User: The target is a DUF1569 domain-containing protein from a Saprospiraceae bacterium: MQRPLIMRNLGEVLDFLQLIEDGKEISVQGAWDLDQHLIHCAHSIEFAMSGYPSRKPLIFQNTIGTLVFHYFDWRNYMRHPTNAFNPGESDEDIVVGQCGIERLKETIASFDAWDGPMQRHRFYGHLTKKQYDKVNAMHIANHLELVEF

The starting antibody Fv, numbered sequentially along each chain: VH: DVQLQESGPSLVKPSQTLSLTCSVTGDSVSRGSWSWIRKFPGNRLEYMGYVYFPGLPYYNPSLKSRISITRDTSKNQYYLDLNSVTTEDTATYYCANGALQYWGQGTLVTVSA VL: DIVLTQSPATLSVTPGNSVSLSCRASQSISRYLHWYQQKSHESPRLLIKAASERESGIPSRFSGSGSGTDFTLSINSVETEDFGMYFCQQAYRSPLTFGGGTKLEIK

Backbone model:
Amino acid sequence: MQRPLIMRNLGEVLDFLQLIEDGKEISVQGAWDLDQHLIHCAHSIEFAMSGYPSRKPLIFQNTIGTLVFHYFDWRNYMRHPTNAFNPGESDEDIVVGQCGIERLKETIASFDAWDGPMQRHRFYGHLTKKQYDKVNAMHIANHLELVEF
Amino acid sequence: DVQLQESGPSLVKPSQTLSLTCSVTGDSVSRGSWSWIRKFPGNRLEYMGYVYFPGLPYYNPSLKSRISITRDTSKNQYYLDLNSVTTEDTATYYCANGALQYWGQGTLVTVSA
Amino acid sequence: DIVLTQSPATLSVTPGNSVSLSCRASQSISRYLHWYQQKSHESPRLLIKAASERESGIPSRFSGSGSGTDFTLSINSVETEDFGMYFCQQAYRSPLTFGGGTKLEIK
Repeated sequence: MQRPLIMRNLGEVLDFLQLIEDGKEISVQGAWDLDQHLIHCAHSIEFAMSGYPSRKPLIFQNTIGTLVFHYFDWRNYMRHPTNAFNPGESDEDIVVGQCGIERLKETIASFDAWDGPMQRHRFYGHLTKKQYDKVNAMHIANHLELVEF
Repeated sequence: DVQLQESGPSLVKPSQTLSLTCSVTGDSVSRGSWSWIRKFPGNRLEYMGYVYFPGLPYYNPSLKSRISITRDTSKNQYYLDLNSVTTEDTATYYCANGALQYWGQGTLVTVSA
Repeated sequence: DIVLTQSPATLSVTPGNSVSLSCRASQSISRYLHWYQQKSHESPRLLIKAASERESGIPSRFSGSGSGTDFTLSINSVETEDFGMYFCQQAYRSPLTFGGGTKLEIK
């Protein structure tokens, strides 16, 4: 069994991105390359500020969604499919040709500077900025488990 | 097959707002990213900004106090508003998708008293 | 902002000959450089993405090379339809920036 990659906040994500930049040869398992994974992750962070195009019903969020969030929060990692598009996302948004590391760094900086309201999460319901910071970090860590040095 | 077409005035007076529309066919403006680029006399290109699928814009910092990029998903259009124009804003304006693969034909906007 | 410097500004060539166009970045942009062609009265057309990946439908006489700060667009056996402006563009960091262009004209 593969051990999970633990990232508790977006600062730890930035540290891992530095390891990737310092590494001489890396590979990424699966259908997407690194840039595609990181641009997808950047888009996911942006939903916390802009809102999701669709959400699960409130009853679901307040029951199952909340329980699942607290379970992932307790164990410090999540596992989800790593090749599914965000709602509204397309191949043209995650295609090779953009630097994923720089895009994700810019998005993390924007999130860190964001003092507006946090939008309701599609699945987990209302999250604080600190909870979003961790949820996004766990999501990114799940994608980064595909990276091999 | 994605096609983009710019529309709007060809002449704008200084201090007014330049407003342009990009009509998109073959794809939905509710998905992906949608950009504005301009070409000045002398062939200098400037990336102005984009709006993308959550409805969130990005603006070139050189323009950020004057620019607004928005969209109307029901009309499948997106828009450029550039406030407080001067003669230095005279350029050919292009709309394009986020990957800059599909471009409109361009519209020349002259800013003159 | 990342500055892209294209040289030469103008390049005169007889059809059938080969040419190379240069784009130099003010800092490393890895492979995140694109090349565009713009003919008179037309919109820009993407030729090469990620320094060396030819866009679908682009003739094989166009090729790109380089990484870091120095990039080259090569056109083998220039054809009459190839005359026009060529721009490089970086996709490494916001804001996206373009080079000043190289005009390819008939000798």

Expert: All structures and binding effects here come from computation, not measurement.

User: What does heavy-chain p.Pro54Leu + light-chain p.Tyr32Asp do? The proline touches target Phe47; the tyrosine hydrogen-bonds to target Asp35 and packs against Gln98 and Cys99.

Expert: This mutant is a far poorer predicted binder, with no reliable pose. Losing the aromatic ring and placing a carboxylate near Asp35 may hurt, though either substitution could be responsible.

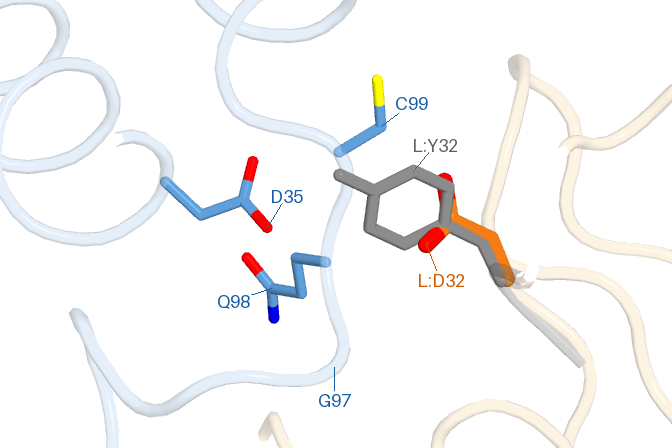
Light-chain p.Tyr32Asp on the earlier pose, near target Asp35, Gln98 and Cys99 (old side chain gray, new orange, target blue). Dashes in these pictures mark polar contacts in a single prediction; some don't hold up in repeat predictions, and the text doesn't count them.

User: And light-chain p.Tyr32His + p.Ser94His? The serine hydrogen-bonds to target Glu106.

Expert: It ranks lower. His32 keeps only target Cys99, His94 merely grazes the target, and light-chain Arg31 loses its salt bridge to Asp35. Neither histidine seems to replace the hydroxyl's hydrogen bond.

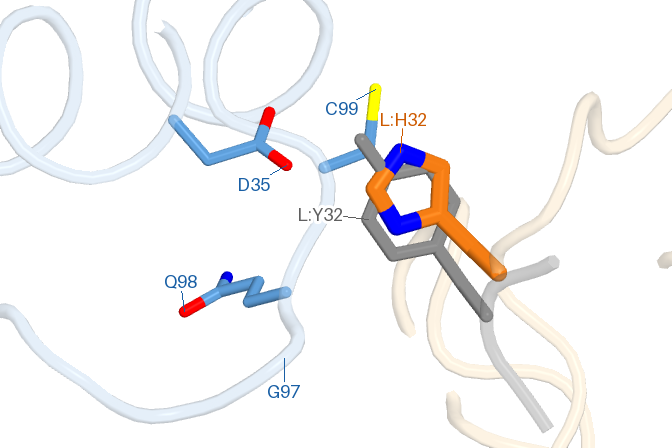
Light-chain p.Tyr32His near target Asp35, Gln98 and Cys99.

User: What about heavy-chain p.Pro54Asn + p.Asn97Asp? Asn97 has no stable target contact.

Expert: It underperforms badly in silico, and its pose is uncertain. Removing proline may loosen the loop, and added negative charge may suit this acidic surface poorly.

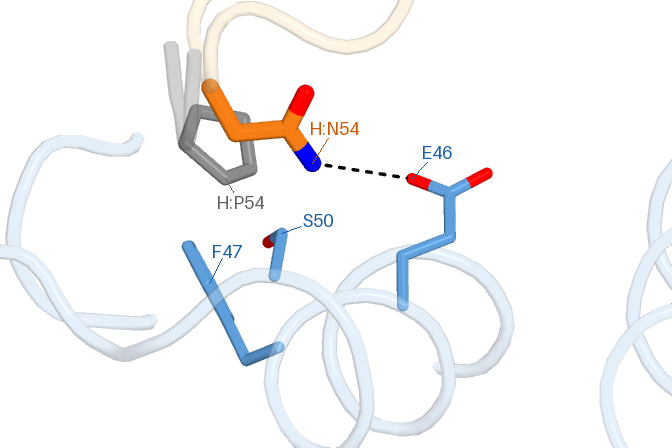
Heavy-chain p.Pro54Asn near target Glu46, Phe47 and Ser50.

User: Heavy-chain p.Tyr102Ala + light-chain p.Tyr32Arg? Tyr102 makes no lasting contact, while Tyr32 meets target Asp35.

Expert: This is expected to be a much weaker binder. No dependable pose emerges, so contacts cannot explain why.

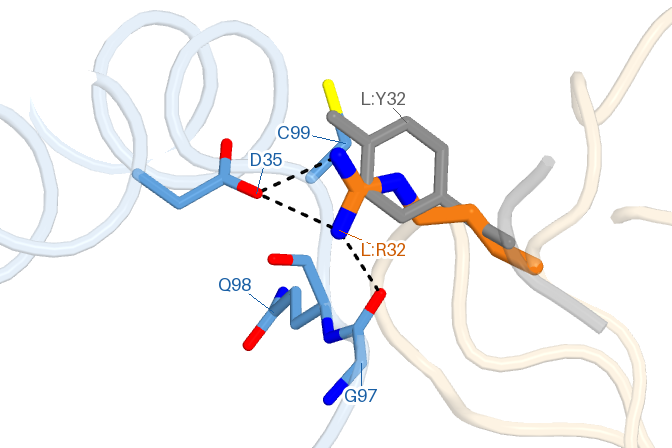
Light-chain p.Tyr32Arg near target Asp35, Gln98 and Cys99.

User: How does light-chain p.His34Arg + p.Arg93His fare? His34 hydrogen-bonds to the backbone of target Gly97, and Arg93 forms a salt bridge with target Glu102.

Expert: The pair is predicted to destabilize the complex. Arg34 only brushes Gly97, His93 offers Glu102 just a hydrogen bond, and light-chain Arg31 loses its bridge. Weaker polar pairing probably contributes.

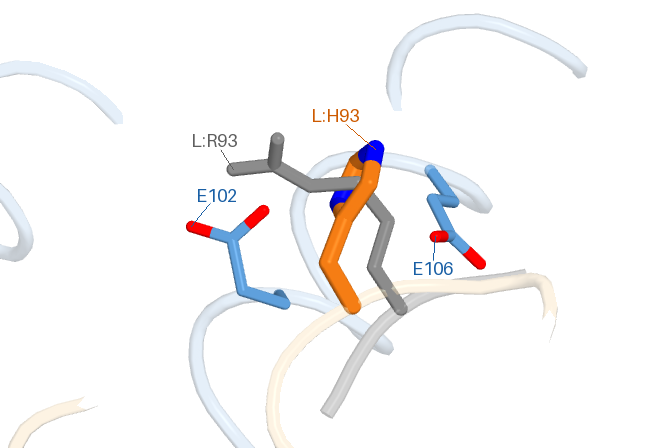
Light-chain p.Arg93His near target Glu102 and Glu106.

User: And heavy-chain p.Gly98Leu + light-chain p.Leu96Tyr? The glycine grazes target Gln98; the leucine has no consistent contact.

Expert: This mutant outperforms the start in silico and becomes the working design. Leu98 packs against target Val96, while Tyr96 rests on target Gln98 and hydrogen-bonds to it. Together they apparently fill unused space, outweighing contacts lost by heavy-chain Gly32 and Phe53.

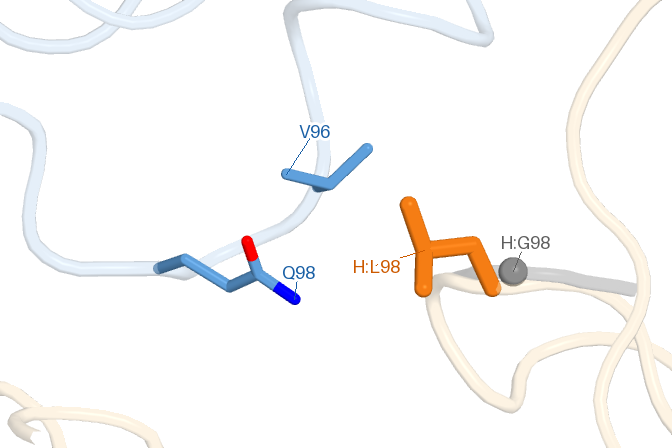
Heavy-chain p.Gly98Leu near target Val96 and Gln98.

User: What about heavy-chain p.Tyr52Leu + light-chain p.His34Asn? Tyr52 now lies against target His43 and Asp93, and His34 holds target Gly97.

Expert: It ranks below the working design. Leu52 touches target Glu46 and Arg103, and heavy-chain Phe53 gains packing, but Asn34 loses hold of the target. Like arginine, asparagine misses the Gly97 hydrogen bond, a plausible cost.

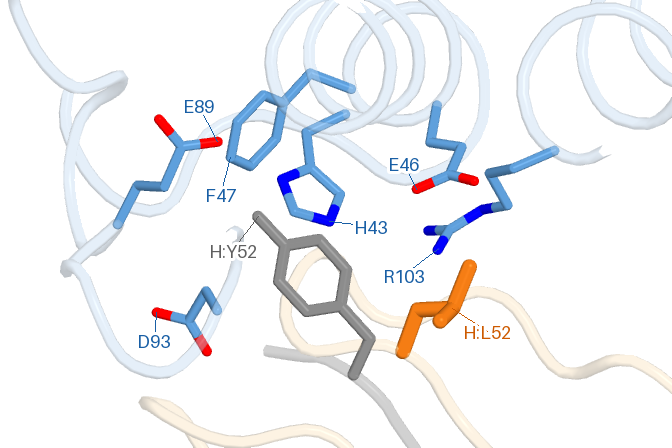
Heavy-chain p.Tyr52Leu near target His43, Glu46, Asp93 and Arg103.

User: Heavy-chain p.Tyr52Arg + light-chain p.Tyr32Arg? These tyrosines touch target Asp93 and Asp35, respectively.

Expert: The result is a far poorer predicted binder. Arg52 forms a salt bridge with Asp93, and Arg32 with target Asp33 and Asp35, but position 32 leaves Gln98 and Cys99, and light-chain His34 loses its hydrogen bond. Charge pairing apparently cannot replace the fit against that target loop.

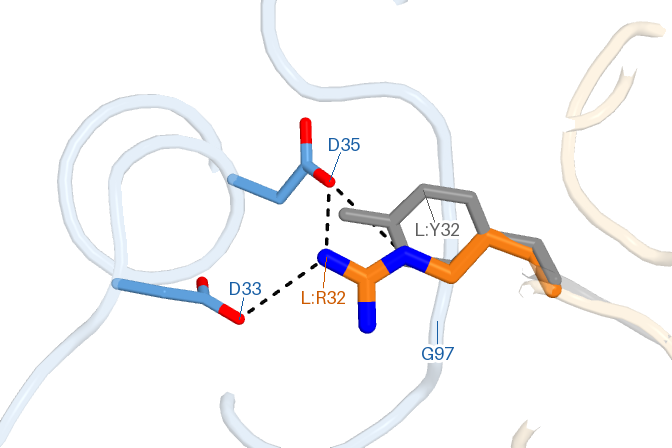
Light-chain p.Tyr32Arg near target Asp33, Asp35 and Gly97, with the old binder laid onto the new pose.

User: How about heavy-chain p.Gly32Thr + p.Ala99Ile? Gly32 skims target Asp93, and Ala99 packs against target Val96.

Expert: It underperforms in silico. Both new side chains make only glancing contact, and heavy-chain Leu98 loses Val96. Isoleucine may be too bulky here.

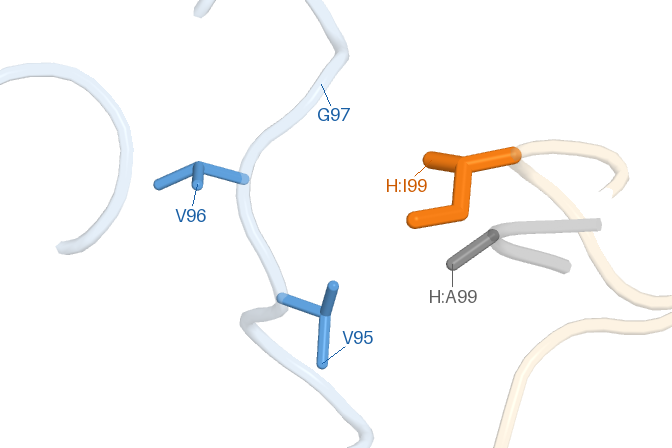
Heavy-chain p.Ala99Ile near target Val95, Val96 and Gly97.

User: And heavy-chain p.Gly32Phe + p.Pro54Leu? The proline now touches target Phe47 and Pro53, and its backbone hydrogen-bonds to target Ser50.

Expert: Expect a weaker binder. Phe32 reaches target Glu92, but Leu54 retains only Phe47. The loop may depend on proline's rigidity, though Gly32 could matter too.

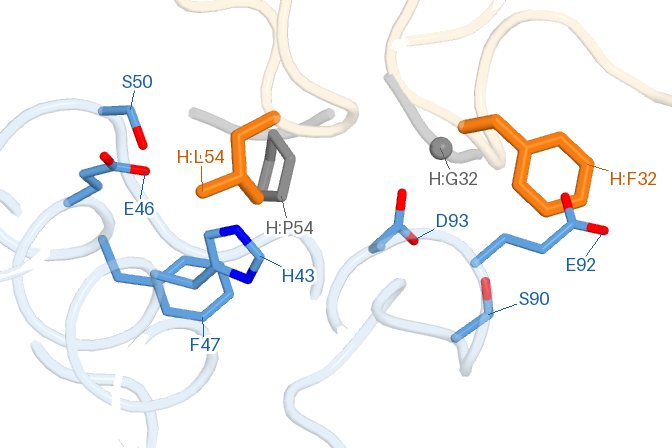
Heavy-chain p.Gly32Phe + p.Pro54Leu near target Phe47, Ser50, Glu92 and Asp93.

User: What does heavy-chain p.Phe53Tyr + light-chain p.Arg93Tyr do? Phe53 touches target Pro53 and Gly88; Arg93 pairs with target Glu102.

Expert: It ranks lower. Tyr53 packs more broadly, including against target Phe47, but Tyr93 only leans on Glu102, and light-chain Ser94 loses its bond to target Glu106. As with histidine, losing the salt bridge probably matters.

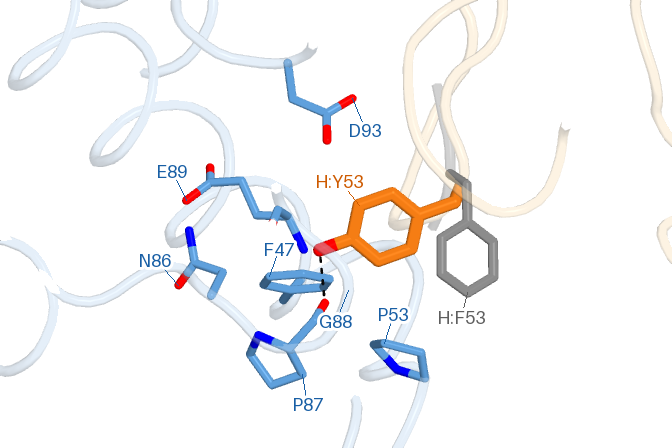
Heavy-chain p.Phe53Tyr near target Phe47, Pro53, Gly88 and Glu89.

User: Heavy-chain p.Tyr52Ser + light-chain p.Ser94Thr? Tyr52 sits against target His43 and Asp93, and Ser94 hydrogen-bonds to target Glu106.

Expert: This pair is predicted to stabilize the complex and joins the working design. Ser52 hydrogen-bonds to target Glu46, while Thr94 keeps the Glu106 bond and adds packing. Heavy-chain Phe53 regains His43 and Phe47, and heavy-chain Tyr50 bonds to target Gln98. The small serine may let its neighbors settle closer, though neither substitution is tested alone.

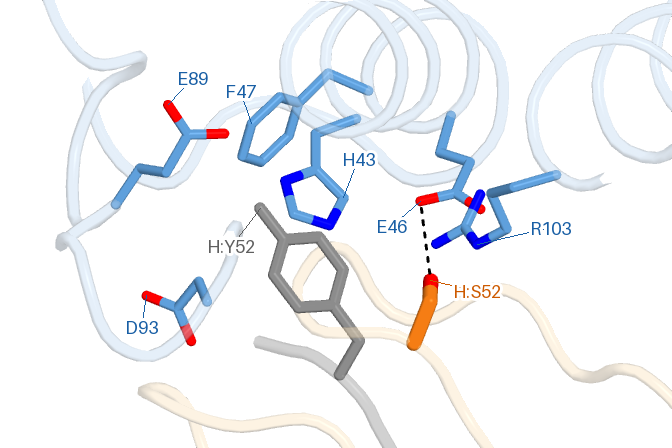
Heavy-chain p.Tyr52Ser near target His43, Glu46 and Asp93.

User: What about heavy-chain p.Phe53Asn + p.Leu98Ser? Phe53 now spans target His43, Phe47, Gly88, Glu89 and Asp93; Leu98 covers target Val96 and Gln98.

Expert: That is a poorer predicted binder. Asn53 hydrogen-bonds to the Gly88 backbone but gives up Phe47 and Glu89, and Ser98 hardly reaches Gln98. Lost hydrophobic packing is the likely cause.

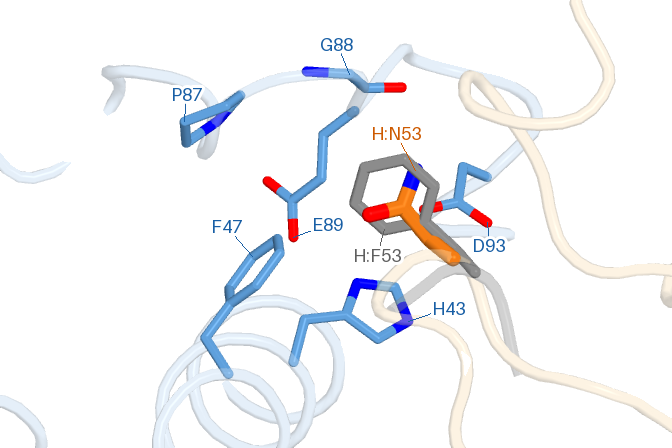
Heavy-chain p.Phe53Asn near target His43, Phe47, Gly88 and Asp93.

User: And heavy-chain p.Leu56Val + light-chain p.Tyr92Lys? Leu56 touches target Glu46 and Met49; Tyr92 touches target Cys99 and Glu102.

Expert: It ranks about the same, so the working design stays. Val56 keeps both contacts, and Lys92 keeps Cys99 without pairing with Glu102. Both positions seem tolerant.

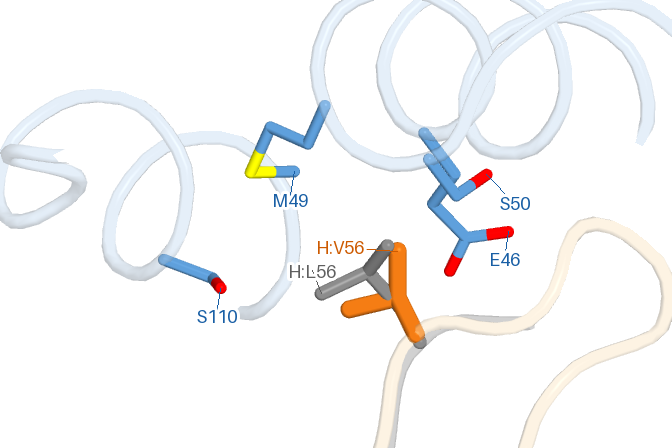
Heavy-chain p.Leu56Val near target Glu46 and Met49.

User: Which design is best overall, and what does this target want?

Expert: The best carries heavy-chain p.Tyr52Ser + p.Gly98Leu and light-chain p.Ser94Thr + p.Leu96Tyr. It ranks far above the start, with a confidently predicted interface: VH: DVQLQESGPSLVKPSQTLSLTCSVTGDSVSRGSWSWIRKFPGNRLEYMGYVSFPGLPYYNPSLKSRISITRDTSKNQYYLDLNSVTTEDTATYYCANLALQYWGQGTLVTVSA VL: DIVLTQSPATLSVTPGNSVSLSCRASQSISRYLHWYQQKSHESPRLLIKAASERESGIPSRFSGSGSGTDFTLSINSVETEDFGMYFCQQAYRTPYTFGGGTKLEIK

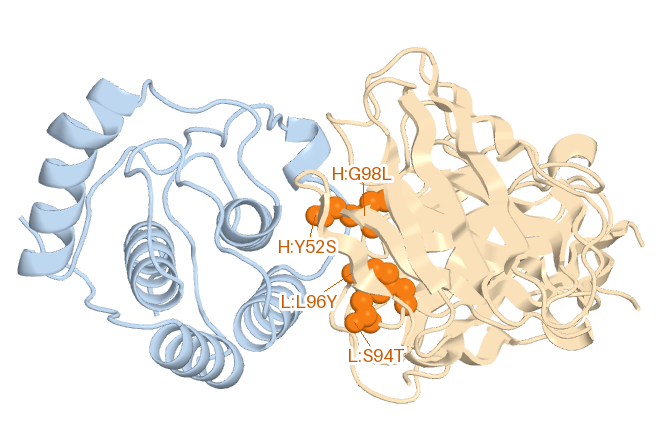
The final complex, target pale blue and binder pale orange, with changed side chains as orange spheres.

Since substitutions come in pairs, single-position preferences are inferences. The predictions favor a close grip on the target loop from Val96 to Cys99, through hydrophobic heavy-chain Leu98, small heavy-chain Ala99, and the hydrogen-bonding rings of light-chain Tyr32, His34 and Tyr96.

Along the target helix bearing His43, Glu46 and Phe47, they favor a small hydroxyl at heavy-chain 52, an aromatic ring at 53 and proline at 54. Target Glu102 suits a positive arginine at light-chain 93, and Glu106 suits threonine at 94.

They disfavor replacing light-chain Tyr32, even for new salt bridges, adding bulk at heavy-chain 32 or 99, and trading hydrophobic packing for small polar side chains at heavy-chain 53 and 98.